The target is the DNA-binding protein HU from Bacteroidales.

Target sequence: MTNQELIAALAKRLSWTQRQTSEVLEATVSIINSNLEENNSVNIQGFGLFETKKKAERISVNPVSKQRFLVPPKITLSFRPGQTIKENLKKLEINE

Starting minibinder sequence: SLKRKIRKLIRFLKRIAKTKPKPFRRLIERTVKMLEDIVKGKASKKKVERFQEKNNKEAAKGSERLRDLNALLNIAIDLAFAAQ

Predicted structure:
Amino acid sequence: MTNQELIAALAKRLSWTQRQTSEVLEATVSIINSNLEENNSVNIQGFGLFETKKKAERISVNPVSKQRFLVPPKITLSFRPGQTIKENLKKLEINE
Amino acid sequence: SLKRKIRKLIRFLKRIAKTKPKPFRRLIERTVKMLEDIVKGKASKKKVERFQEKNNKEAAKGSERLRDLNALLNIAIDLAFAAQ
């Protein structure tokens, strides 16, 4: 599903114009991004938890050249699904 | 910058509210007031929870579209409050 397809679907569901829907969606995404950039975790009720983790400086090995190189510290994003979505996905597992 | 982005969302919601009939307009307008209180640091967790509970009860009596709007607005409130 593309961003344009999502906007059209949301606009239809809410009875909003596509412009109204796009403006609200973009602002919402910007707020989520800003929270994560400030190292705030973001919990979306019924969906899950977005959080940031700092990974320390480390040494890694190039798999082709076999040379060691320094990997600088970085911040990574992780997602932890909430219980509701985990339970719903289990209902879709293949019966054997 | 986070407060500025929340104020931008508030501005868009105010514009949308002007084009909608009651009860949609009222729900949006009440939510805008709550978002403004959150931005000003005037909203406790308990106040937000009571506000959302009241809105959830009202939306449950309404159309599917009103319930969908309420769910979207609850996400906006949760995101704004998380920034505190």

All complexes described here are computed models, and the binding outcomes drawn from them are predictions rather than measurements.

## Variant 1: R65P

Engineered into the starting design, the R65P mutation is predicted to loosen binding. Neither form of the binder can be placed reliably on the target, so contacts offer no explanation. Proline lacks a backbone amide hydrogen and may disturb the binder's fourth helix, where Arg65 sits.

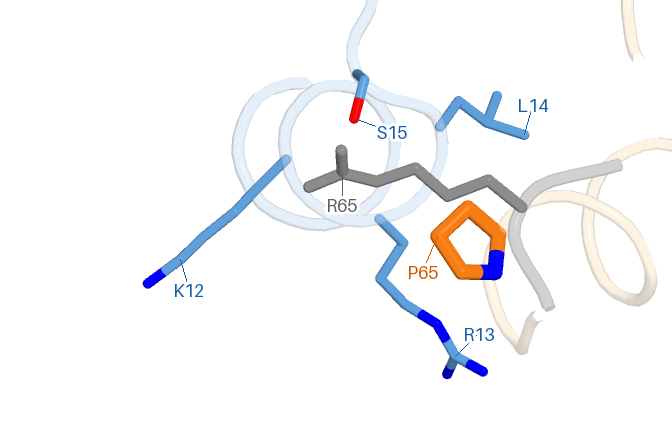
R65P, with the old side chain in gray, the new one in orange, and target residues Lys12, Arg13, Leu14 and Ser15 in blue. In every panel, a dashed line is a polar contact in that particular model; some don't hold up in repeat predictions, and the text doesn't count them.

## Variant 2: K5M

The K5M form of the binder is modelled to grip the target less tightly. Methionine keeps much of the length of this first-helix lysine but removes its charge. The polar tip may matter, although the binding geometry is uncertain with either residue.

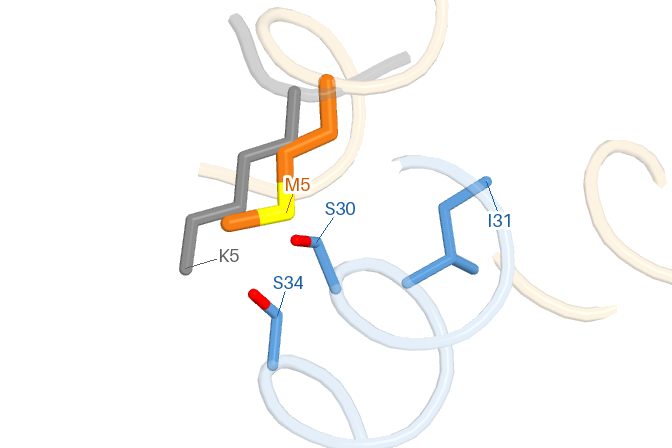
K5M beside target residues Ser30, Ile31 and Ser34.

## Variant 3: F12K

For the F12K variant, predicted affinity holds steady. Exchanging an aromatic ring in the first helix for a flexible, charged chain is a substantial chemical change, but neither complex is defined well enough to show why it is tolerated.

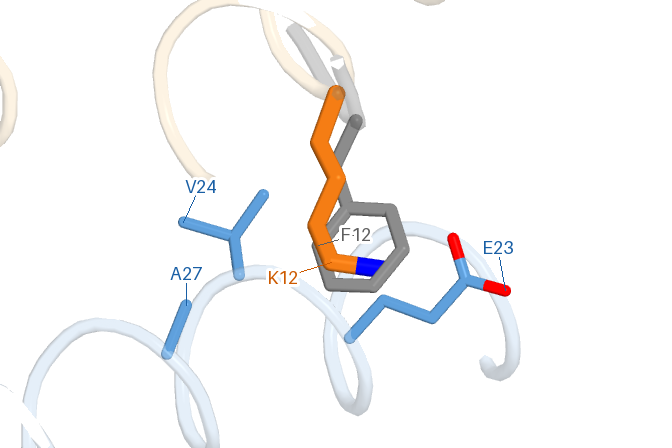
F12K with target residues Glu23, Val24 and Ala27.

## Variant 4: L9Y

With L9Y in place, the binder is expected to bind about as well as before. Tyrosine adds bulk and a hydroxyl group to the first helix, and the binder's position on the target remains unresolved.

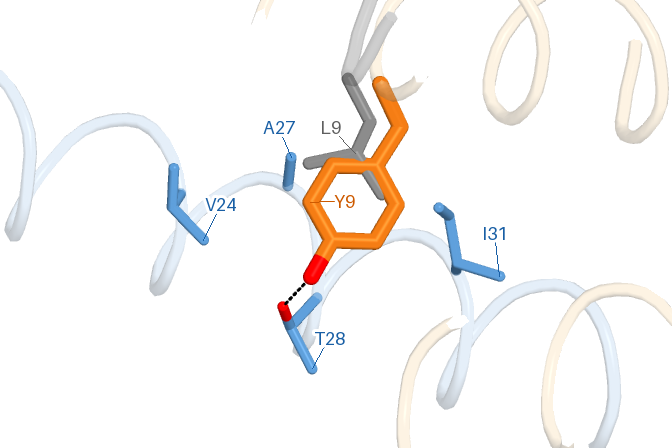
L9Y near target residues Val24, Ala27, Thr28 and Ile31.

## Variant 5: I16Y

Introducing I16Y decreases computed affinity. A large aromatic ring may suit this site, late in the first helix, less well than a branched aliphatic chain, but there is no dependable model of the contact to confirm this.

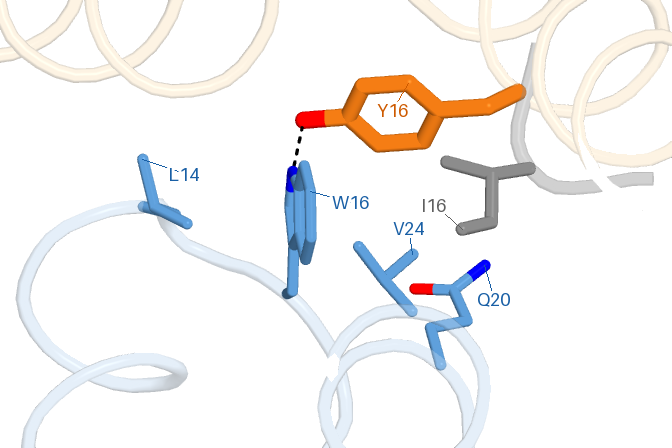
I16Y with target residues Leu14, Trp16, Gln20 and Val24.

## Variant 6: T19V

T19V is expected to lower affinity. Valine resembles threonine in shape but has a methyl group in place of the hydroxyl, which suggests that polarity is useful at the end of the first helix. Both complexes are too uncertain to identify a partner.

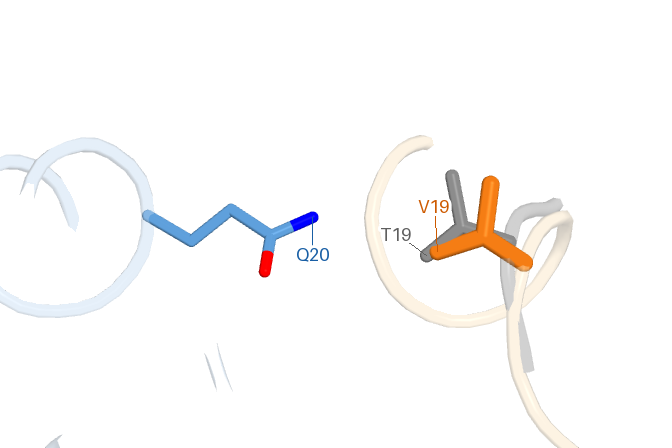
T19V beside target residue Gln20.

## Variant 7: R65E

Built into the starting design, R65E loosens predicted binding. Glutamate reverses the charge but is comfortable in a helix, so its failure alongside proline hints that the arginine side chain itself contributes. The interface is still undefined, and the starting sequence remains the working design.

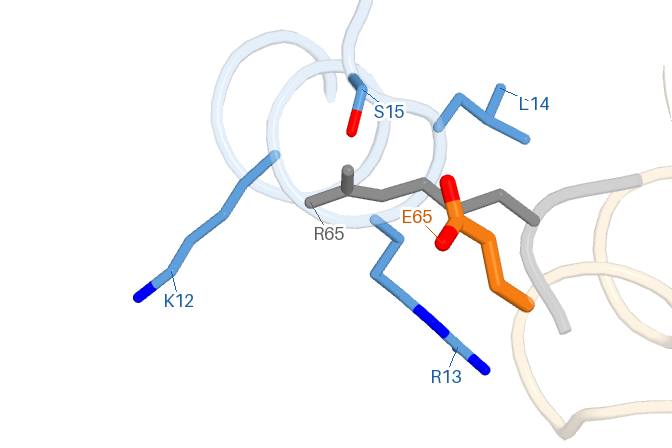
R65E with target residues Lys12, Arg13, Leu14 and Ser15.

## Variant 8: L2V

The L2V form is predicted to grip the target more tightly and becomes the working design. The binder now adopts a well-defined position, with Val2, at the start of its first helix, resting against target Ser34 and Asn35. The shorter side chain may fit this helical surface more easily, although there are no reliable leucine contacts for comparison.

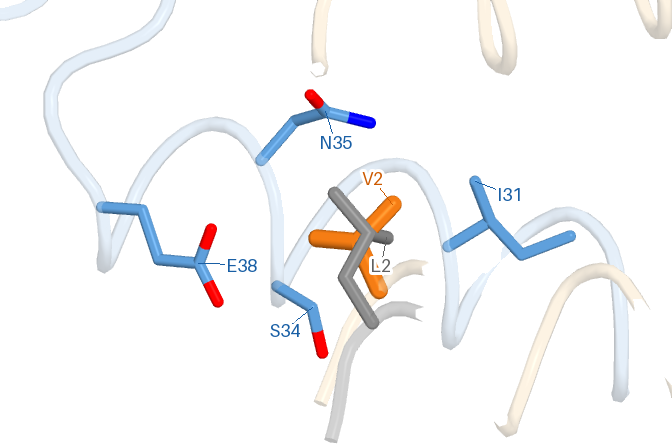
L2V among target residues Ile31, Ser34, Asn35 and Glu38.

## Variant 9: N74S

For the N74S variant, predicted affinity declines sharply. Binder Asn74, in the fourth helix, has no persistent contact with the target, yet with serine the complex loses its defined arrangement. Direct contacts do not explain the result, and an effect on the binder's own structure is only a possibility.

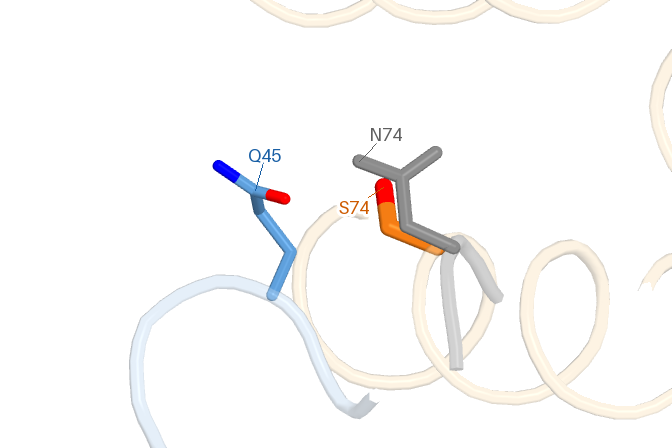
N74S with target residue Gln45.

## Variant 10: D68Q

With D68Q in place, the modelled binding is far weaker. Asp68, in the binder's fourth helix, lies against target Arg13 and forms a salt bridge with it. Neutral glutamine cannot preserve that charge pairing, which may be part of why the binder no longer settles into a clear position.

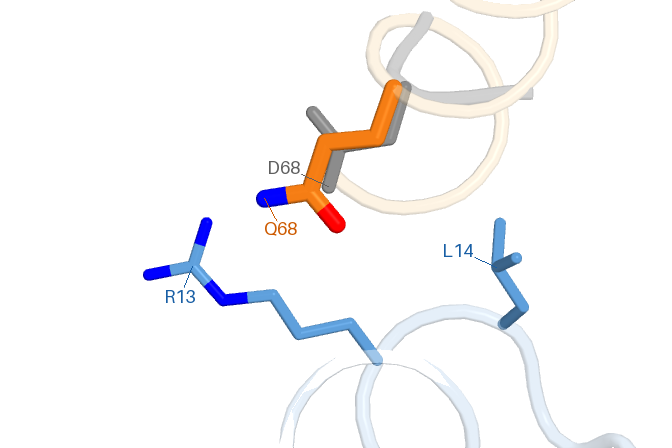
D68Q beside target residues Arg13 and Leu14.

## Variant 11: A82N

Introducing A82N decreases predicted affinity. Binder Ala82, near the end of the fourth helix, only grazes target Asn35, Asn40 and Ser41, and with asparagine the placement becomes uncertain. Despite these polar neighbors, the site may have little room for a larger residue, or may depend on alanine's stronger preference for a helix.

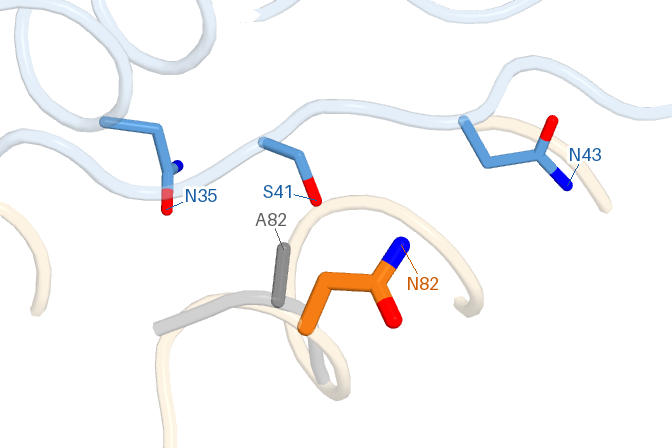
A82N near target residues Asn35, Ser41 and Asn43.

## Variant 12: F12I

F12I is expected to raise affinity, and it joins L2V in the working design. Binder Phe12 contacts target Glu23 and Ala27, whereas isoleucine touches only Glu23. Further along the helix, binder Thr19 gains a hydrogen bond to target Gln20. Removing the ring may let the first helix seat better, although the neutral result for lysine in the starting design suggests that isoleucine's compact, nonpolar shape also matters. The new bond offers a possible reason for the earlier cost of T19V.

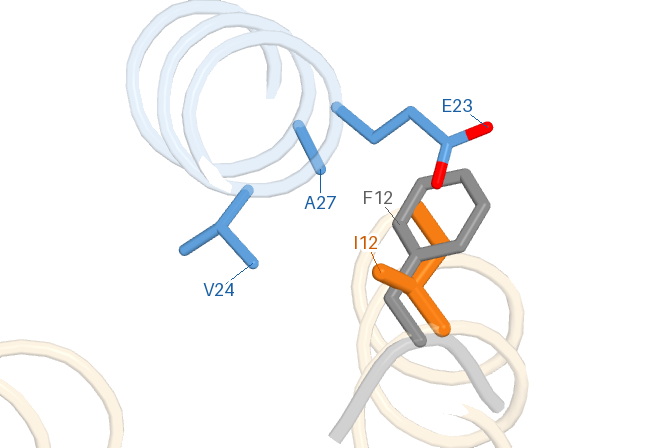
F12I with target residues Glu23, Val24 and Ala27.

## Variant 13: D68F

Engineered into the working design, D68F preserves predicted binding and is not retained. The salt bridge to target Arg13 disappears, but the ring lies against target Leu10, Arg13 and Leu14, and binder Leu69 also reaches Leu14. Elsewhere, binder Leu9 leaves target Val24, and binder Lys20 and Arg65 lose hydrogen bonds to the target backbone. New nonpolar contact appears to balance these losses.

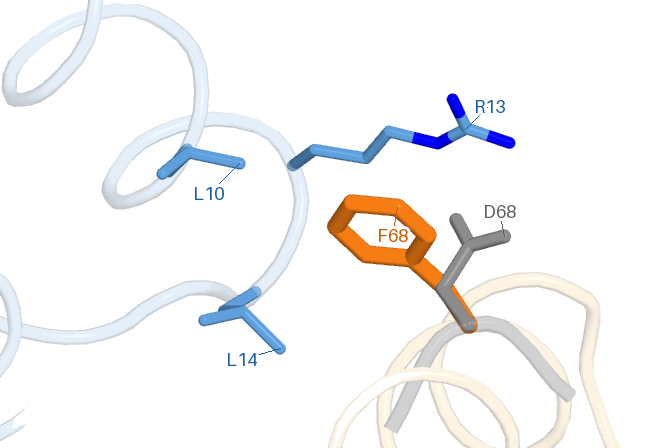
D68F among target residues Leu10, Arg13 and Leu14.

## Variant 14: D68Q in the Ile12 background

The D68Q form of the current working design is predicted to grip the target far less tightly. Glutamine still touches target Arg13, but has neither aspartate's salt bridge nor phenylalanine's contacts with the target leucines. Binder Glu64 also loses its salt bridge to Arg13, binder Arg65 parts from target Leu14, and binder Lys20 loses its bond to the backbone of target Ser15. The likely problem is that charge pairing is surrendered with nothing gained in exchange.

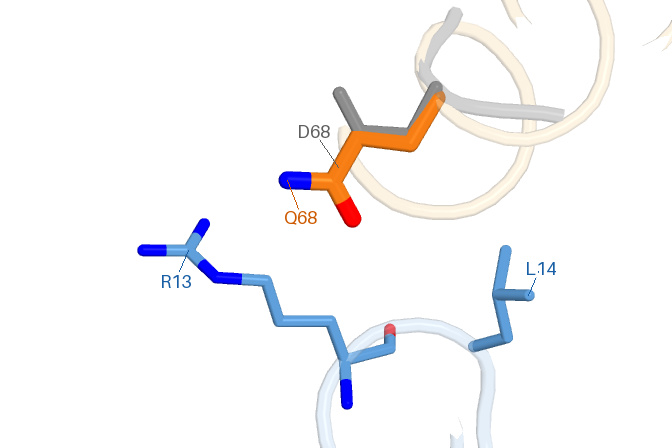
D68Q with target residues Arg13 and Leu14.

## Variant 15: K5S

For the K5S variant, computed affinity declines. Binder Lys5 forms hydrogen bonds with target Ser30 and Ser34, while serine keeps only the Ser34 bond and rests against Ser30 and Ile31. The backbone of binder Val2 gains a bond to target Glu38, but binder Leu9 loses target Val24, and binder Lys20 and Arg65 lose their bonds to the target backbone. A short side chain here may shift how the helix lies.

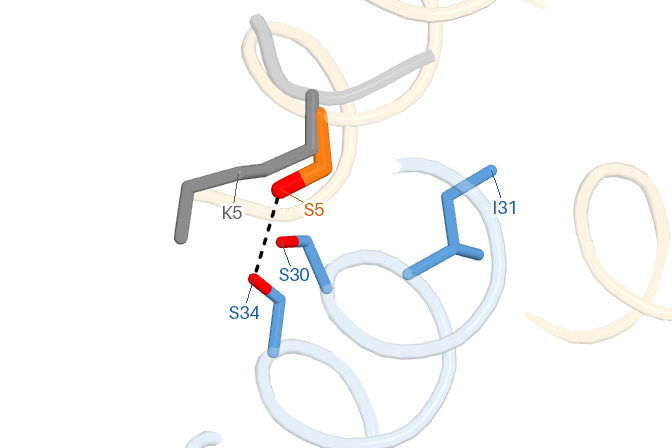
K5S beside target residues Ser30, Ile31 and Ser34.

## Variant 16: D68T

With D68T in place, predicted binding is about the same, and the working design keeps Asp68. Threonine replaces the salt bridge with a hydrogen bond to target Arg13 and also touches target Leu14. Binder Leu72 gains contact with target Leu10, while binder Lys20 and Arg65 again lose their bonds to the target backbone. Like phenylalanine, and unlike glutamine, threonine seems to offset the missing charge by engaging the target's leucines.

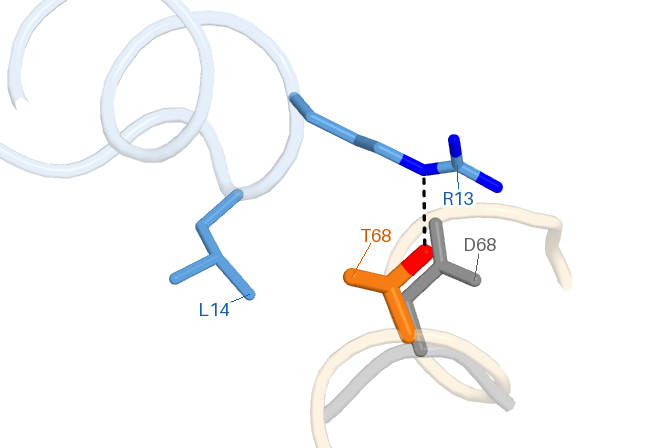
D68T beside target residues Arg13 and Leu14.

## Variant 17: V2Q

Introducing V2Q greatly decreases predicted affinity. Glutamine retains valine's contacts with target Ser34 and Asn35 and even adds a hydrogen bond to target Glu38. However, the backbone of binder Leu79 loses its hydrogen bond to Asn35. Since both leucine and glutamine fare worse than valine, a longer side chain may interfere where the first and fourth helices meet the target together.

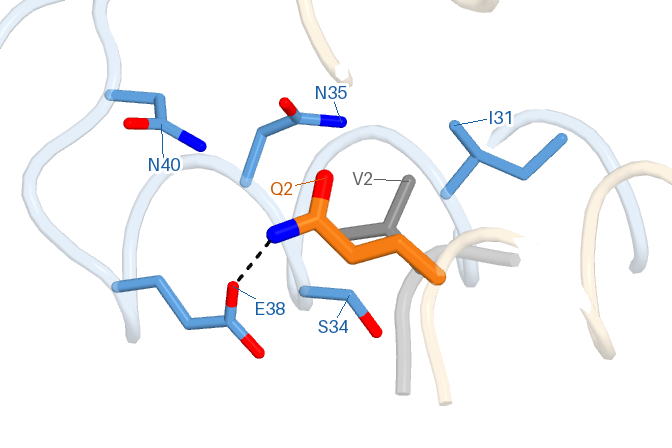
V2Q among target residues Ile31, Ser34, Asn35, Glu38 and Asn40.

## Variant 18: L79A

L79A is expected to raise affinity and is carried into the working design. Alanine keeps this fourth-helix position's contacts with target Ile31 and Ile32, along with its backbone hydrogen bond to Asn35. Binder Gln52 gains a hydrogen bond to target Gln45, and binder Leu72 and Asp78 now meet target Val24 and Ile44, respectively. The smaller residue may allow a closer approach to this hydrophobic surface. That apparently outweighs looser packing of binder Asp68 against target Arg13 and the loss of bonds from binder Lys20 and Arg65 to the target backbone.

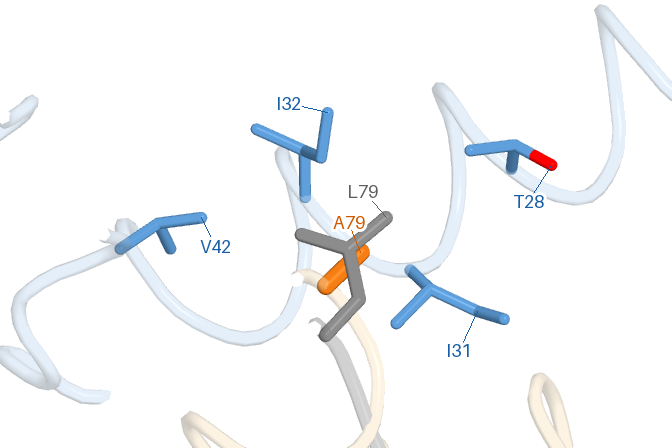
L79A with target residues Thr28, Ile31, Ile32 and Val42.

## Variant 19: K5Q

Engineered into the working design, K5Q leaves predicted binding essentially intact and is not adopted. Glutamine lies against target Ser30 and Ile31 without lysine's hydrogen bonds to Ser30 and Ser34, so those bonds appear dispensable. Taken with the poorer methionine and serine variants, albeit in earlier backgrounds, this suggests a preference for a side chain that is both long and polar.

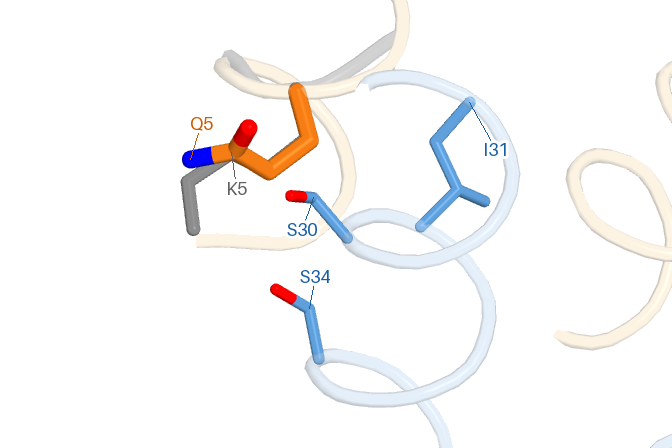
K5Q beside target residues Ser30, Ile31 and Ser34.

## The final design and the target's preferences

The best design of the series is L2V+F12I+L79A, which is predicted to bind far better than the starting design.

Final sequence: SVKRKIRKLIRILKRIAKTKPKPFRRLIERTVKMLEDIVKGKASKKKVERFQEKNNKEAAKGSERLRDLNALLNIAIDAAFAAQ

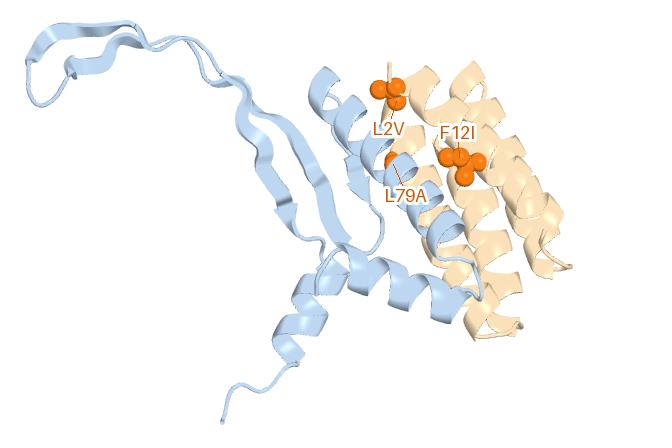
The final complex, with the target in pale blue, the binder in pale orange, and the side chains changed by L2V+F12I+L79A as orange spheres.

The predictions favor a binder that covers HU's hydrophobic surface with aliphatic side chains from its first and fourth helices. Binder Ile6, Leu9 and Ala79 gather around target Ile31, while Leu9 and Leu72 cover target Val24. Binder Ile16 and Leu69 meet target Trp16, and binder Ile75 and Ala82 reach the target strand at Ile44 and Val42. Modest size is preferred at several binder positions: valine at 2, isoleucine at 12, and alanine at 79 and 82.

Polar contacts complete the modelled interface. Binder Glu64 and Asp68 pair with target Arg13, and binder Arg15 with target Glu23. Hydrogen bonds run from binder Thr19 and Lys20 to target Gln20, from binder Arg65 to target Ser15, from binder Gln52 and Asp78 to target Gln45, and from the backbone of binder Ala79 and Ala83 to target Asn35. Binder position 5 appears best served by a long polar residue, and position 68 by aspartate or a replacement that also engages target Leu14.

The predictions disfavor longer side chains at binder position 2, methionine or serine at 5, tyrosine at 16, glutamine at 68 and asparagine at 82. They also favor keeping binder Thr19, Arg65 and Asn74 over the replacements tried, even though Asn74 makes no lasting contact with the target.